# Minibinder variants against ribosomal protein uS3c

The binder covered an exposed strand of its target and the helices and loops beside it, a surface of mixed hydrophobic and charged side chains. The target was small ribosomal subunit protein uS3c from Chara vulgaris, and the binder was a 66-residue miniprotein. All structures and effects on binding were computed rather than measured.

Target sequence: MGQKIHPLGFRLGFIQEHYSHWFAKANSYSELLQEDKEIRSCIYNHIRNHVRNSSNYGGIARINIYRRTDLVQLQIHTGFPALLIENRIRGLEHLRRDIQEKIDHKKRKLRMTLVEVLKPYTEPTILAEYIALQLENRVAFRRVMKKAIQLAKISDIKGIKIQIAGRLNGAEIARNEWIQKGRLPLQMLRANIHYCHYPAHTIYGVLGIKVWIFREKII

Starting binder: GKRIFRLKAKDYSGFFYEAQIISDEDGNYDGQLVFTISDDPDSFPPGDFYSPDDDDDVFELFFRNK

This is the structural model for those sequences.
């Protein structure tokens, strides 16, 4: 909490909200922002429900929203798109229908694209979700951290830091534990460091998961 | 360059789909999936869409290669 702000920022919106690419007239700007928020919530809720019913985790790296006069283009970057298209395309059609309902009262068309992230464990959001699922399944936090670093190091990363805060292993007193491997020049303005903060909901309360990944630019 | 394997299909519900499997000819990556759904066929690149009266499992065959 009292730590320095990361180069990409730590707020939920800087990775996903700042990827909204659209033009709006001044009198409709706030309505479009609320619509984007509703669309993002719908996608996250759908994927959370879908992942929960499968033995694999799914994850969203980012959601890009593009708007034109009466068209909304969604670009969903996920590490495991096959999980979202199981049963042919019925899962994705259901998601599209739910999103269309959010925008139908505004008479907008929807074009939805699902893009596979080739190196999913170099995305801090996806890695943090993996860590959260393991902690929620009561895996020891040090084992989870070591495994997450192993998964990330298979890819071309320059450095990684993982921090977990809360009642670790059910301890009465909350504490912070972290591990860092490689380079992580957090103060370098042009460093390509990606960050995510993600909650794990355990039986002892919420654990805060922070992941920093220093990597080469995305292909 | 890139090599793209592409399939376009439609269903009788009025929606159109495009699945792409994108590979780098230099071997840096193979089989990136990009999947698009829209109710506007003109929003897709030119070309015919497979009809549902041909094969309901067209995407199943396509994704088997992934």
């Amino acid at each position: 909490m009292g730590q320095k702000i990361h180069p990409l920022g730590f707020r939920l919106g800087f990775i996903q909200e700042h990827y909204s690419h659209w033009f709006a007239k001044a009198n409709s700007y706030s309505e479009l922002l609320q619509e984007d928020k509703e669309i993002r919530s719908c996608i996250y809720n759908h994927i959370r429900n879908h992942v929960r019913n499968s033995s694999n985790y799914g994850g969203i790296a980012r959601i890009n929203i593009y708007r034109r006069t009466d068209l909304v283009q969604l670009q969903i970057h996920t590490g495991f798109p096959a999980l979202l298209i199981e049963n042919r395309i019925r899962g994705l059609e259901h998601l599209r229908r739910d999103i269309q309902e959010k925008i139908d009262h505004k008479k907008r068309k929807l074009r939805m694209t699902l893009v596979e992230v080739l190196k999913p464990y170099t995305e801090p959001t996806i890695l943090a979700e993996y860590i959260a699922l393991q902690l929620e399944n009561r895996v020891a936090f040090r084992r989870v951290m070591k495994k997450a670093i192993q998964l990330a190091k298979i890819s071309d990363i320059k450095g990684i830091k993982i921090q977990i805060a809360g009642r670790l292993n059910g301890a009465e007193i909350a504490r912070n534990e972290w591990i860092q491997k490689g380079r992580l020049p957090l103060q370098m303005l042009r460093a390509n460091i990606h960050y995510c903060h993600y909650p794990a909901h355990t039986i002892y309360g919420v654990l805060g998961i922070k992941v920093w990944i220093f990597r080469e630019k995305i292909i | 360059g890139k090599r793209i394997f592409r399939l376009k299909a439609k269903d009788y519900s009025g929606f159109f789909y495009e699945a792409q499997i994108i590979s780098d000819e230099d071997g840096n990556y193979d089989g990136q999936l990009v999947f698009t759904i829209s109710d506007d066929p003109d929003s897709f690149p030119p070309g015919d869409f497979y009809s549902p009266d041909d094969d309901d499992d067209v995407f199943e065959l396509f994704f088997r290669n992934k």

Each step made substitutions in the binder, always starting from the best design so far.

Step 1. With F35L in the third strand and D56L in the helix, the complex was predicted to form slightly more readily. Like the phenylalanine before it, Leu35 lay against the target's Ile85 and Leu92 and shared a backbone hydrogen bond with Leu114, suggesting that this hydrophobic patch needed no aromatic ring. Position 56 made no lasting contact as either residue. Both substitutions were kept, though their effects could not be separated.

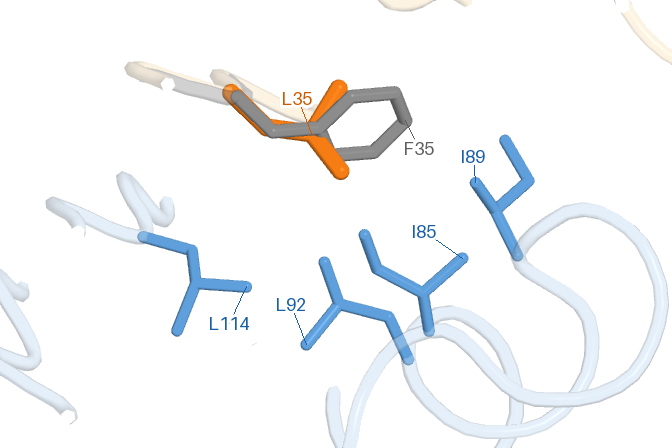
F35L is shown with the old side chain gray, the new one orange, and target residues Ile85, Ile89, Leu92 and Leu114 blue. The close-ups each come from a single predicted structure, whose polar contacts are dashed; the text goes by what most predictions agree on, which may be fewer bonds.

Step 2. The modelled interface with F15L in the second strand and L56D in the helix was about equal to that of the best design so far. Phe15 had rested on the target's Ile89 and Glu93, whereas the smaller leucine met Glu93 and Arg96, perhaps an even trade. Position 56 still had no steady partner. Neither substitution was kept.

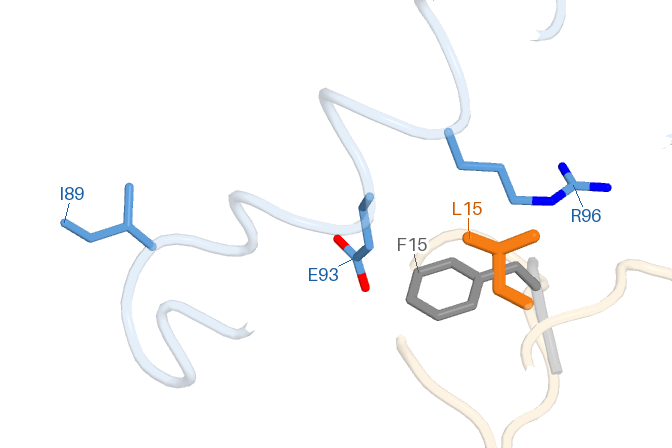
F15L is shown with target residues Ile89, Glu93 and Arg96.

Step 3. Combining S13W in a loop with F15L left the binder's predicted hold neither tighter nor looser. Ser13 had only grazed the target's Arg97, while the bulkier tryptophan leaned on Arg90. Leu15 preserved the contacts with target Ile89 and Glu93. Elsewhere, binder Ser43 lost its hydrogen bonds to target Arg111, possibly offsetting the added packing. Both substitutions were dropped.

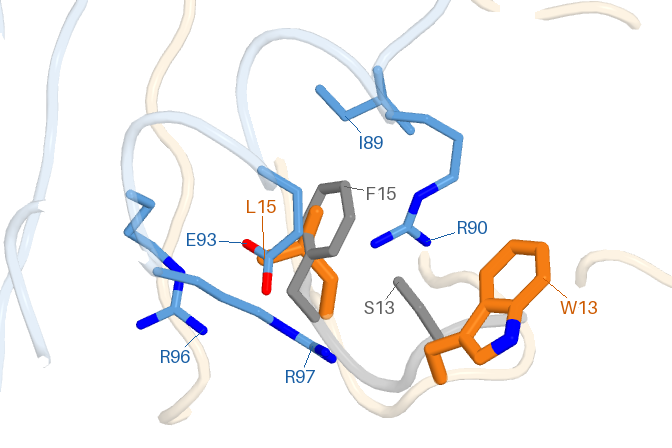
S13W and F15L are shown with target residues Ile89, Arg90, Glu93, Arg96 and Arg97.

Step 4. S43D in a loop and D55L in the helix slightly raised the predicted affinity. Ser43 had hydrogen-bonded to the target's Arg111; aspartate lay against it and formed a salt bridge, a natural match for its positive charge. Leu55 just brushed target Ile89, where Asp55 had made no steady contact. Either substitution may have helped, and both were carried forward.

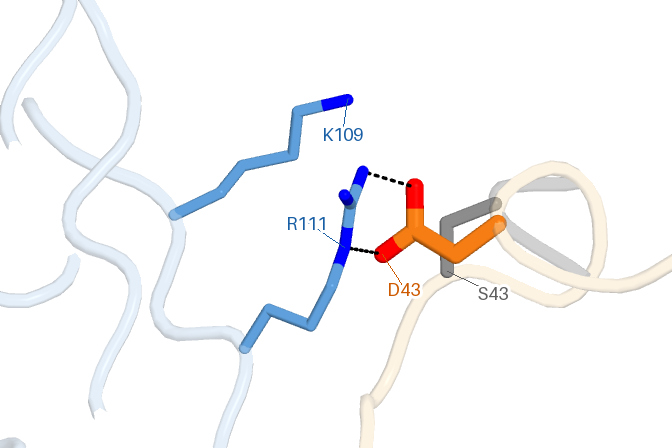
S43D is shown with target residues Lys109 and Arg111.

Step 5. With G31V in a loop and F59W in the helix, the complex was expected to form less readily. Position 31 only skimmed the target's Glu116 and Leu118, before and after. Phe59 had covered target Ile85 and Ile89; tryptophan kept Ile85 but traded Ile89 for Arg88 and Gly91, hydrogen-bonding to the Arg88 backbone. Binder Tyr17 also lost its packing on target Ile89 and its hydrogen bond to Glu93. The larger ring may have disturbed this patch, or valine may have strained the loop. Neither was retained.

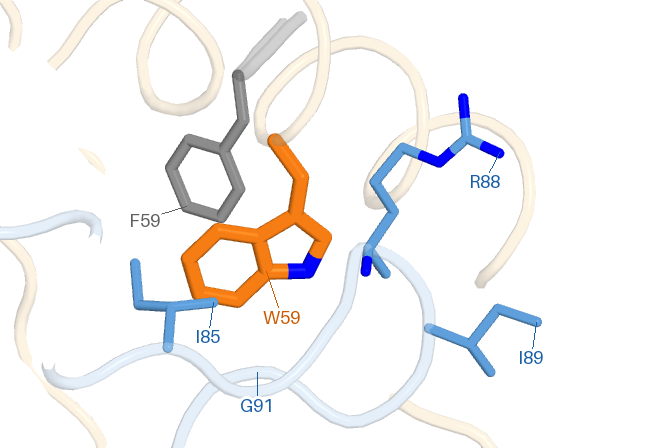
F59W is shown with target residues Ile85, Arg88, Ile89 and Gly91.

Step 6. The computed interface with D11H in the first strand and F59V in the helix was probably worse than that of the best design so far. Asp11 had sat near the target's similarly charged Glu93, whereas histidine hydrogen-bonded to it and also touched Ile89. Val59 kept target Ile85 but, like tryptophan, lost Ile89. That loss may have outweighed any relief of charge repulsion. The pair was discarded.

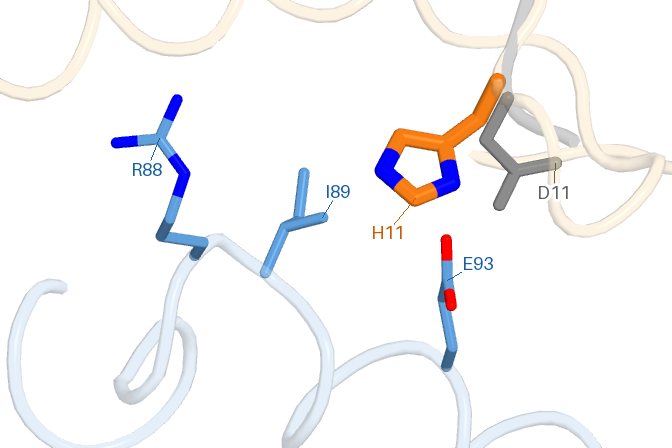
D11H is shown with target residues Arg88, Ile89 and Glu93.

Step 7. The single loop substitution G31D tightened the binder's predicted hold. Aspartate, like glycine, made only glancing contact with the target's Glu116 and Leu118, and binder Asp39 lost a salt bridge to target Arg96. The contacts did not explain the gain. G31D was kept.

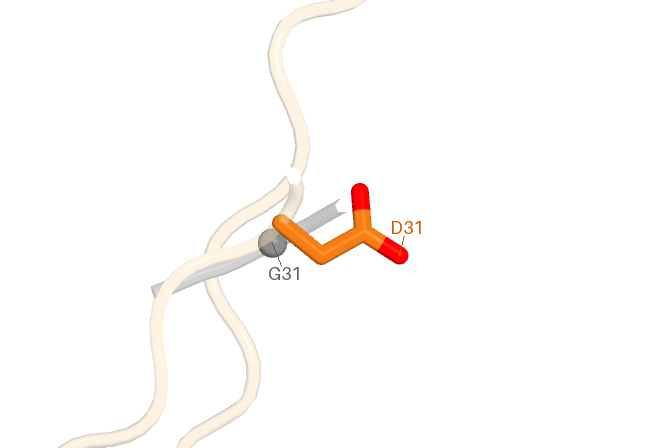
G31D is shown with no target residue close enough to be drawn.

Step 8. F63D in the helix and K66H at the chain's end greatly lowered the predicted affinity. Phe63 had spanned the target's Pro81, Ala82 and Ile85, while aspartate scarcely reached Ala82. His66 replaced lysine's salt bridge to target Glu116 with packing and a hydrogen bond. Uncovering a hydrophobic patch and giving up a charge pair could both have been costly. Phe63 and Lys66 stayed.

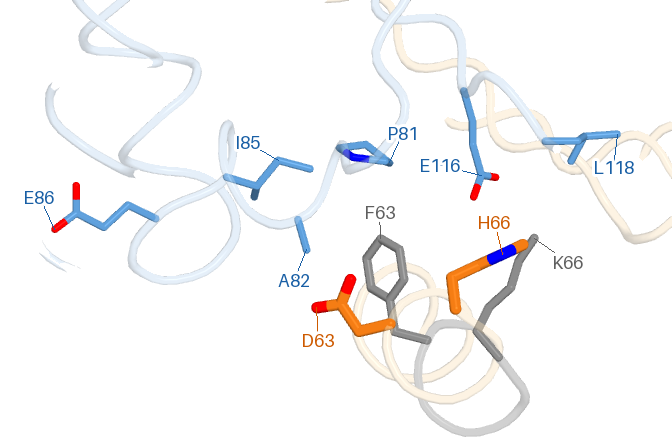
F63D and K66H are shown with target residues including Pro81, Ala82, Ile85 and Glu116.

Step 9. With P52E and L56D, both in the helix, the complex was predicted to form slightly more readily. Pro52 had lacked a steady contact, but glutamate lay against the target's Ile89. Leu56 had only grazed that residue; aspartate hydrogen-bonded to its backbone and rested on target Arg88. The helix thus seemed to engage this target loop more fully. Both substitutions were adopted, returning position 56 to its starting residue.

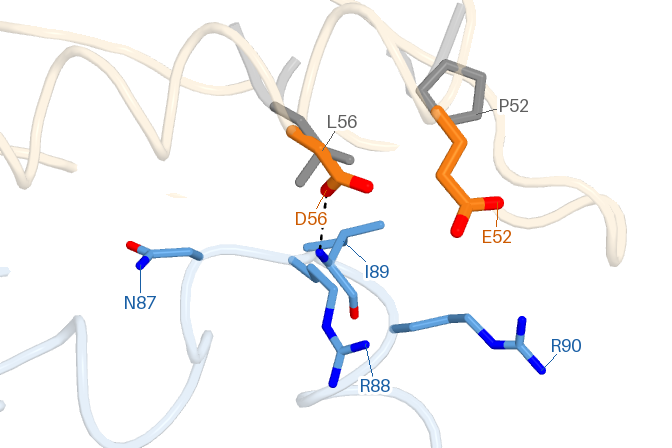
P52E and L56D are shown with target residues Asn87, Arg88, Ile89 and Arg90.

Step 10. The modelled interface with the loop substitutions Y29E and D30P roughly matched that of the best design so far. Tyr29 had leaned on the target's Lys119, and glutamate met Leu118 instead. Position 30 hardly touched target Leu118 as either residue, so this loop segment appeared tolerant of change. Neither substitution was carried forward.

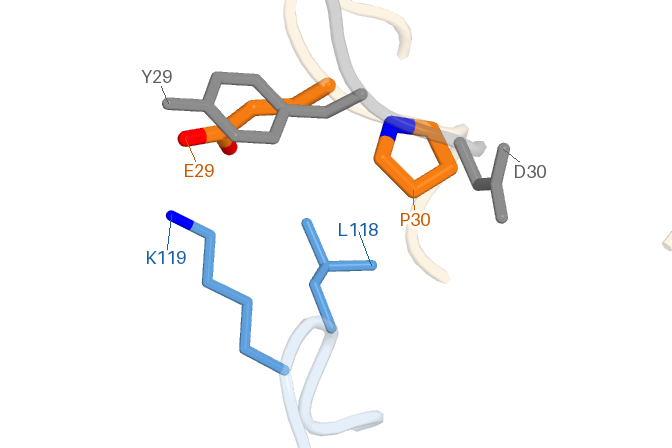
Y29E and D30P are shown with target residues Leu118 and Lys119.

Step 11. Pairing D11S in the first strand with Y29E made the predicted hold tighter. Asp11 had by then only brushed the target's Arg96. The neutral serine hydrogen-bonded to target Glu93, as did binder Tyr17. Glu29 gave up tyrosine's contact with target Lys119 and just skimmed Leu118. Better hydrogen bonding around Glu93 was a plausible cause, although D11S was never tested alone. Both were kept.

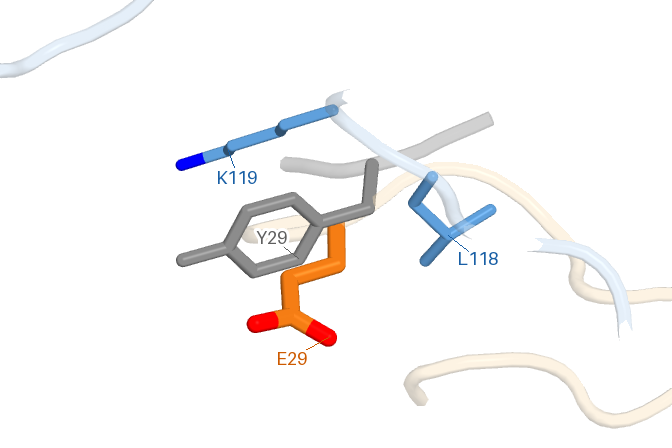
Y29E is shown with target residues Leu118 and Lys119.

Step 12. L35I in the third strand and D56L in the helix left the predicted affinity essentially unaltered. Ile35 kept the backbone hydrogen bond and the contact with target Ile85, but lay against Leu114 instead of Leu92. Position 56 shifted from target Arg88 to Ile89. One set of packing contacts apparently stood in for another, and neither substitution was adopted.

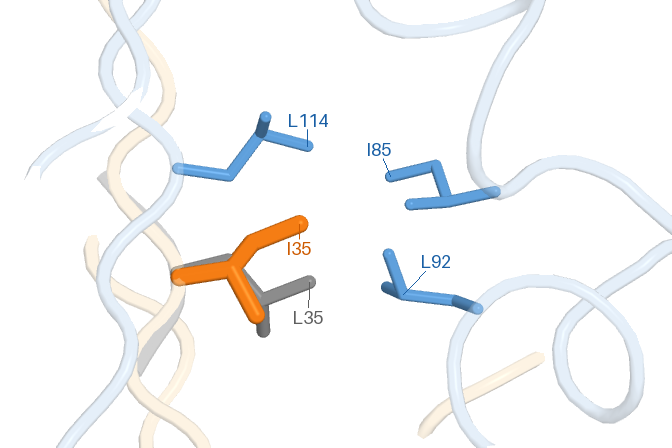
L35I is shown with target residues Ile85, Leu92 and Leu114.

Step 13. With S11F in the first strand and L33N in the third, the complex was expected to form far less readily. Phe11 met the target's Ile89 but lost serine's hydrogen bond to Glu93. Asn33 kept the backbone bonds to target Glu116 and added a side-chain one, yet lost leucine's contact with target Pro81. Removing a polar partner from the glutamate, a nonpolar partner from the proline, or both could explain the drop. Neither was kept.

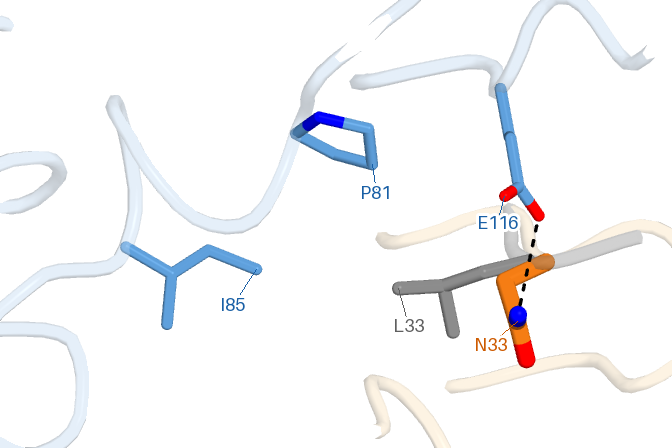
L33N is shown with target residues Pro81, Ile85 and Glu116.

Step 14. The computed interface with T36Y in the third strand and D43Q in a loop was about level with that of the best design so far. Tyr36 still lay against the target's Arg111 and replaced threonine's hydrogen bond to target Thr113 with packing. Gln43 lost aspartate's salt bridges to target Lys109 and Arg111, bonding to the latter through its own backbone. The ring's broader surface may have compensated. Both substitutions were dropped.

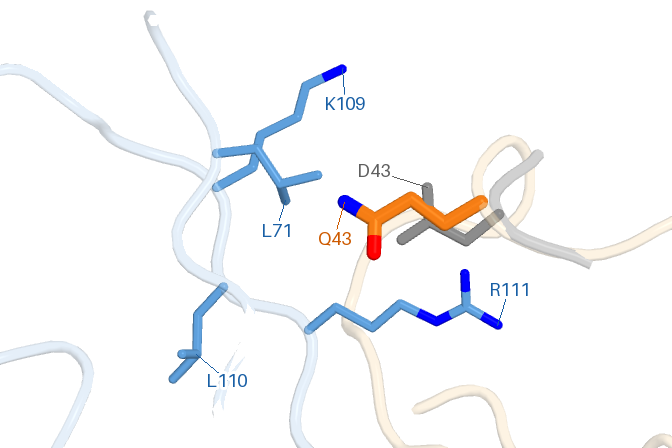
D43Q is shown with target residues Leu71, Lys109, Leu110 and Arg111.

The best design overall came from step 11 and was predicted to bind far better than the start, with a confidently modelled interface. It carried D11S, Y29E, G31D, F35L, S43D, P52E and D55L.

Final binder: GKRIFRLKAKSYSGFFYEAQIISDEDGNEDDQLVLTISDDPDDFPPGDFYSEDDLDDVFELFFRNK

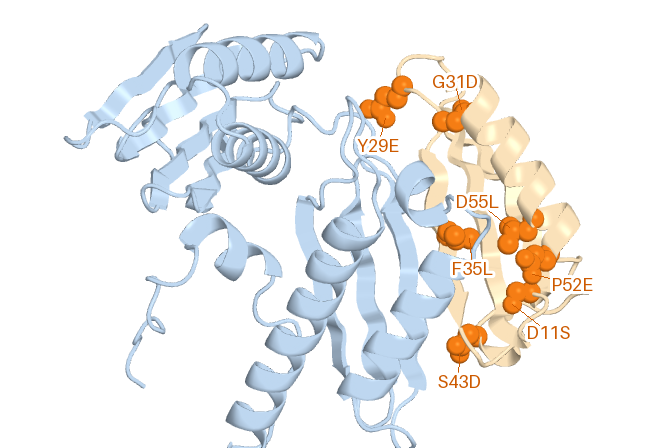
The final complex is shown with the target pale blue, the binder pale orange, and side chains that differ from the start as orange spheres.

The predictions favored a binder whose third strand paired, through the backbone at positions 33, 35 and 37, with the target's Glu116, Leu114 and Met112. Hydrophobic side chains covered the adjoining surface: Leu33 on target Pro81, leucine or isoleucine at 35 on target Ile85, Phe59 across target Ile85 and Ile89, and Phe63 over target Pro81, Ala82 and Ile85.

Around that core, they favored neutral hydrogen-bond donors such as Ser11 and Tyr17 facing target Glu93, Lys66 opposite target Glu116, and helix contacts with target Arg88 and Ile89. Asp31 helped for no evident reason. Asp43 suited target Lys109 and Arg111, though it was replaceable alongside T36Y. The predictions argued against polar residues at 33 or 63, tryptophan or valine at 59, and the substitutions that accompanied them. Because these came in pairs, no one substitution could be blamed alone.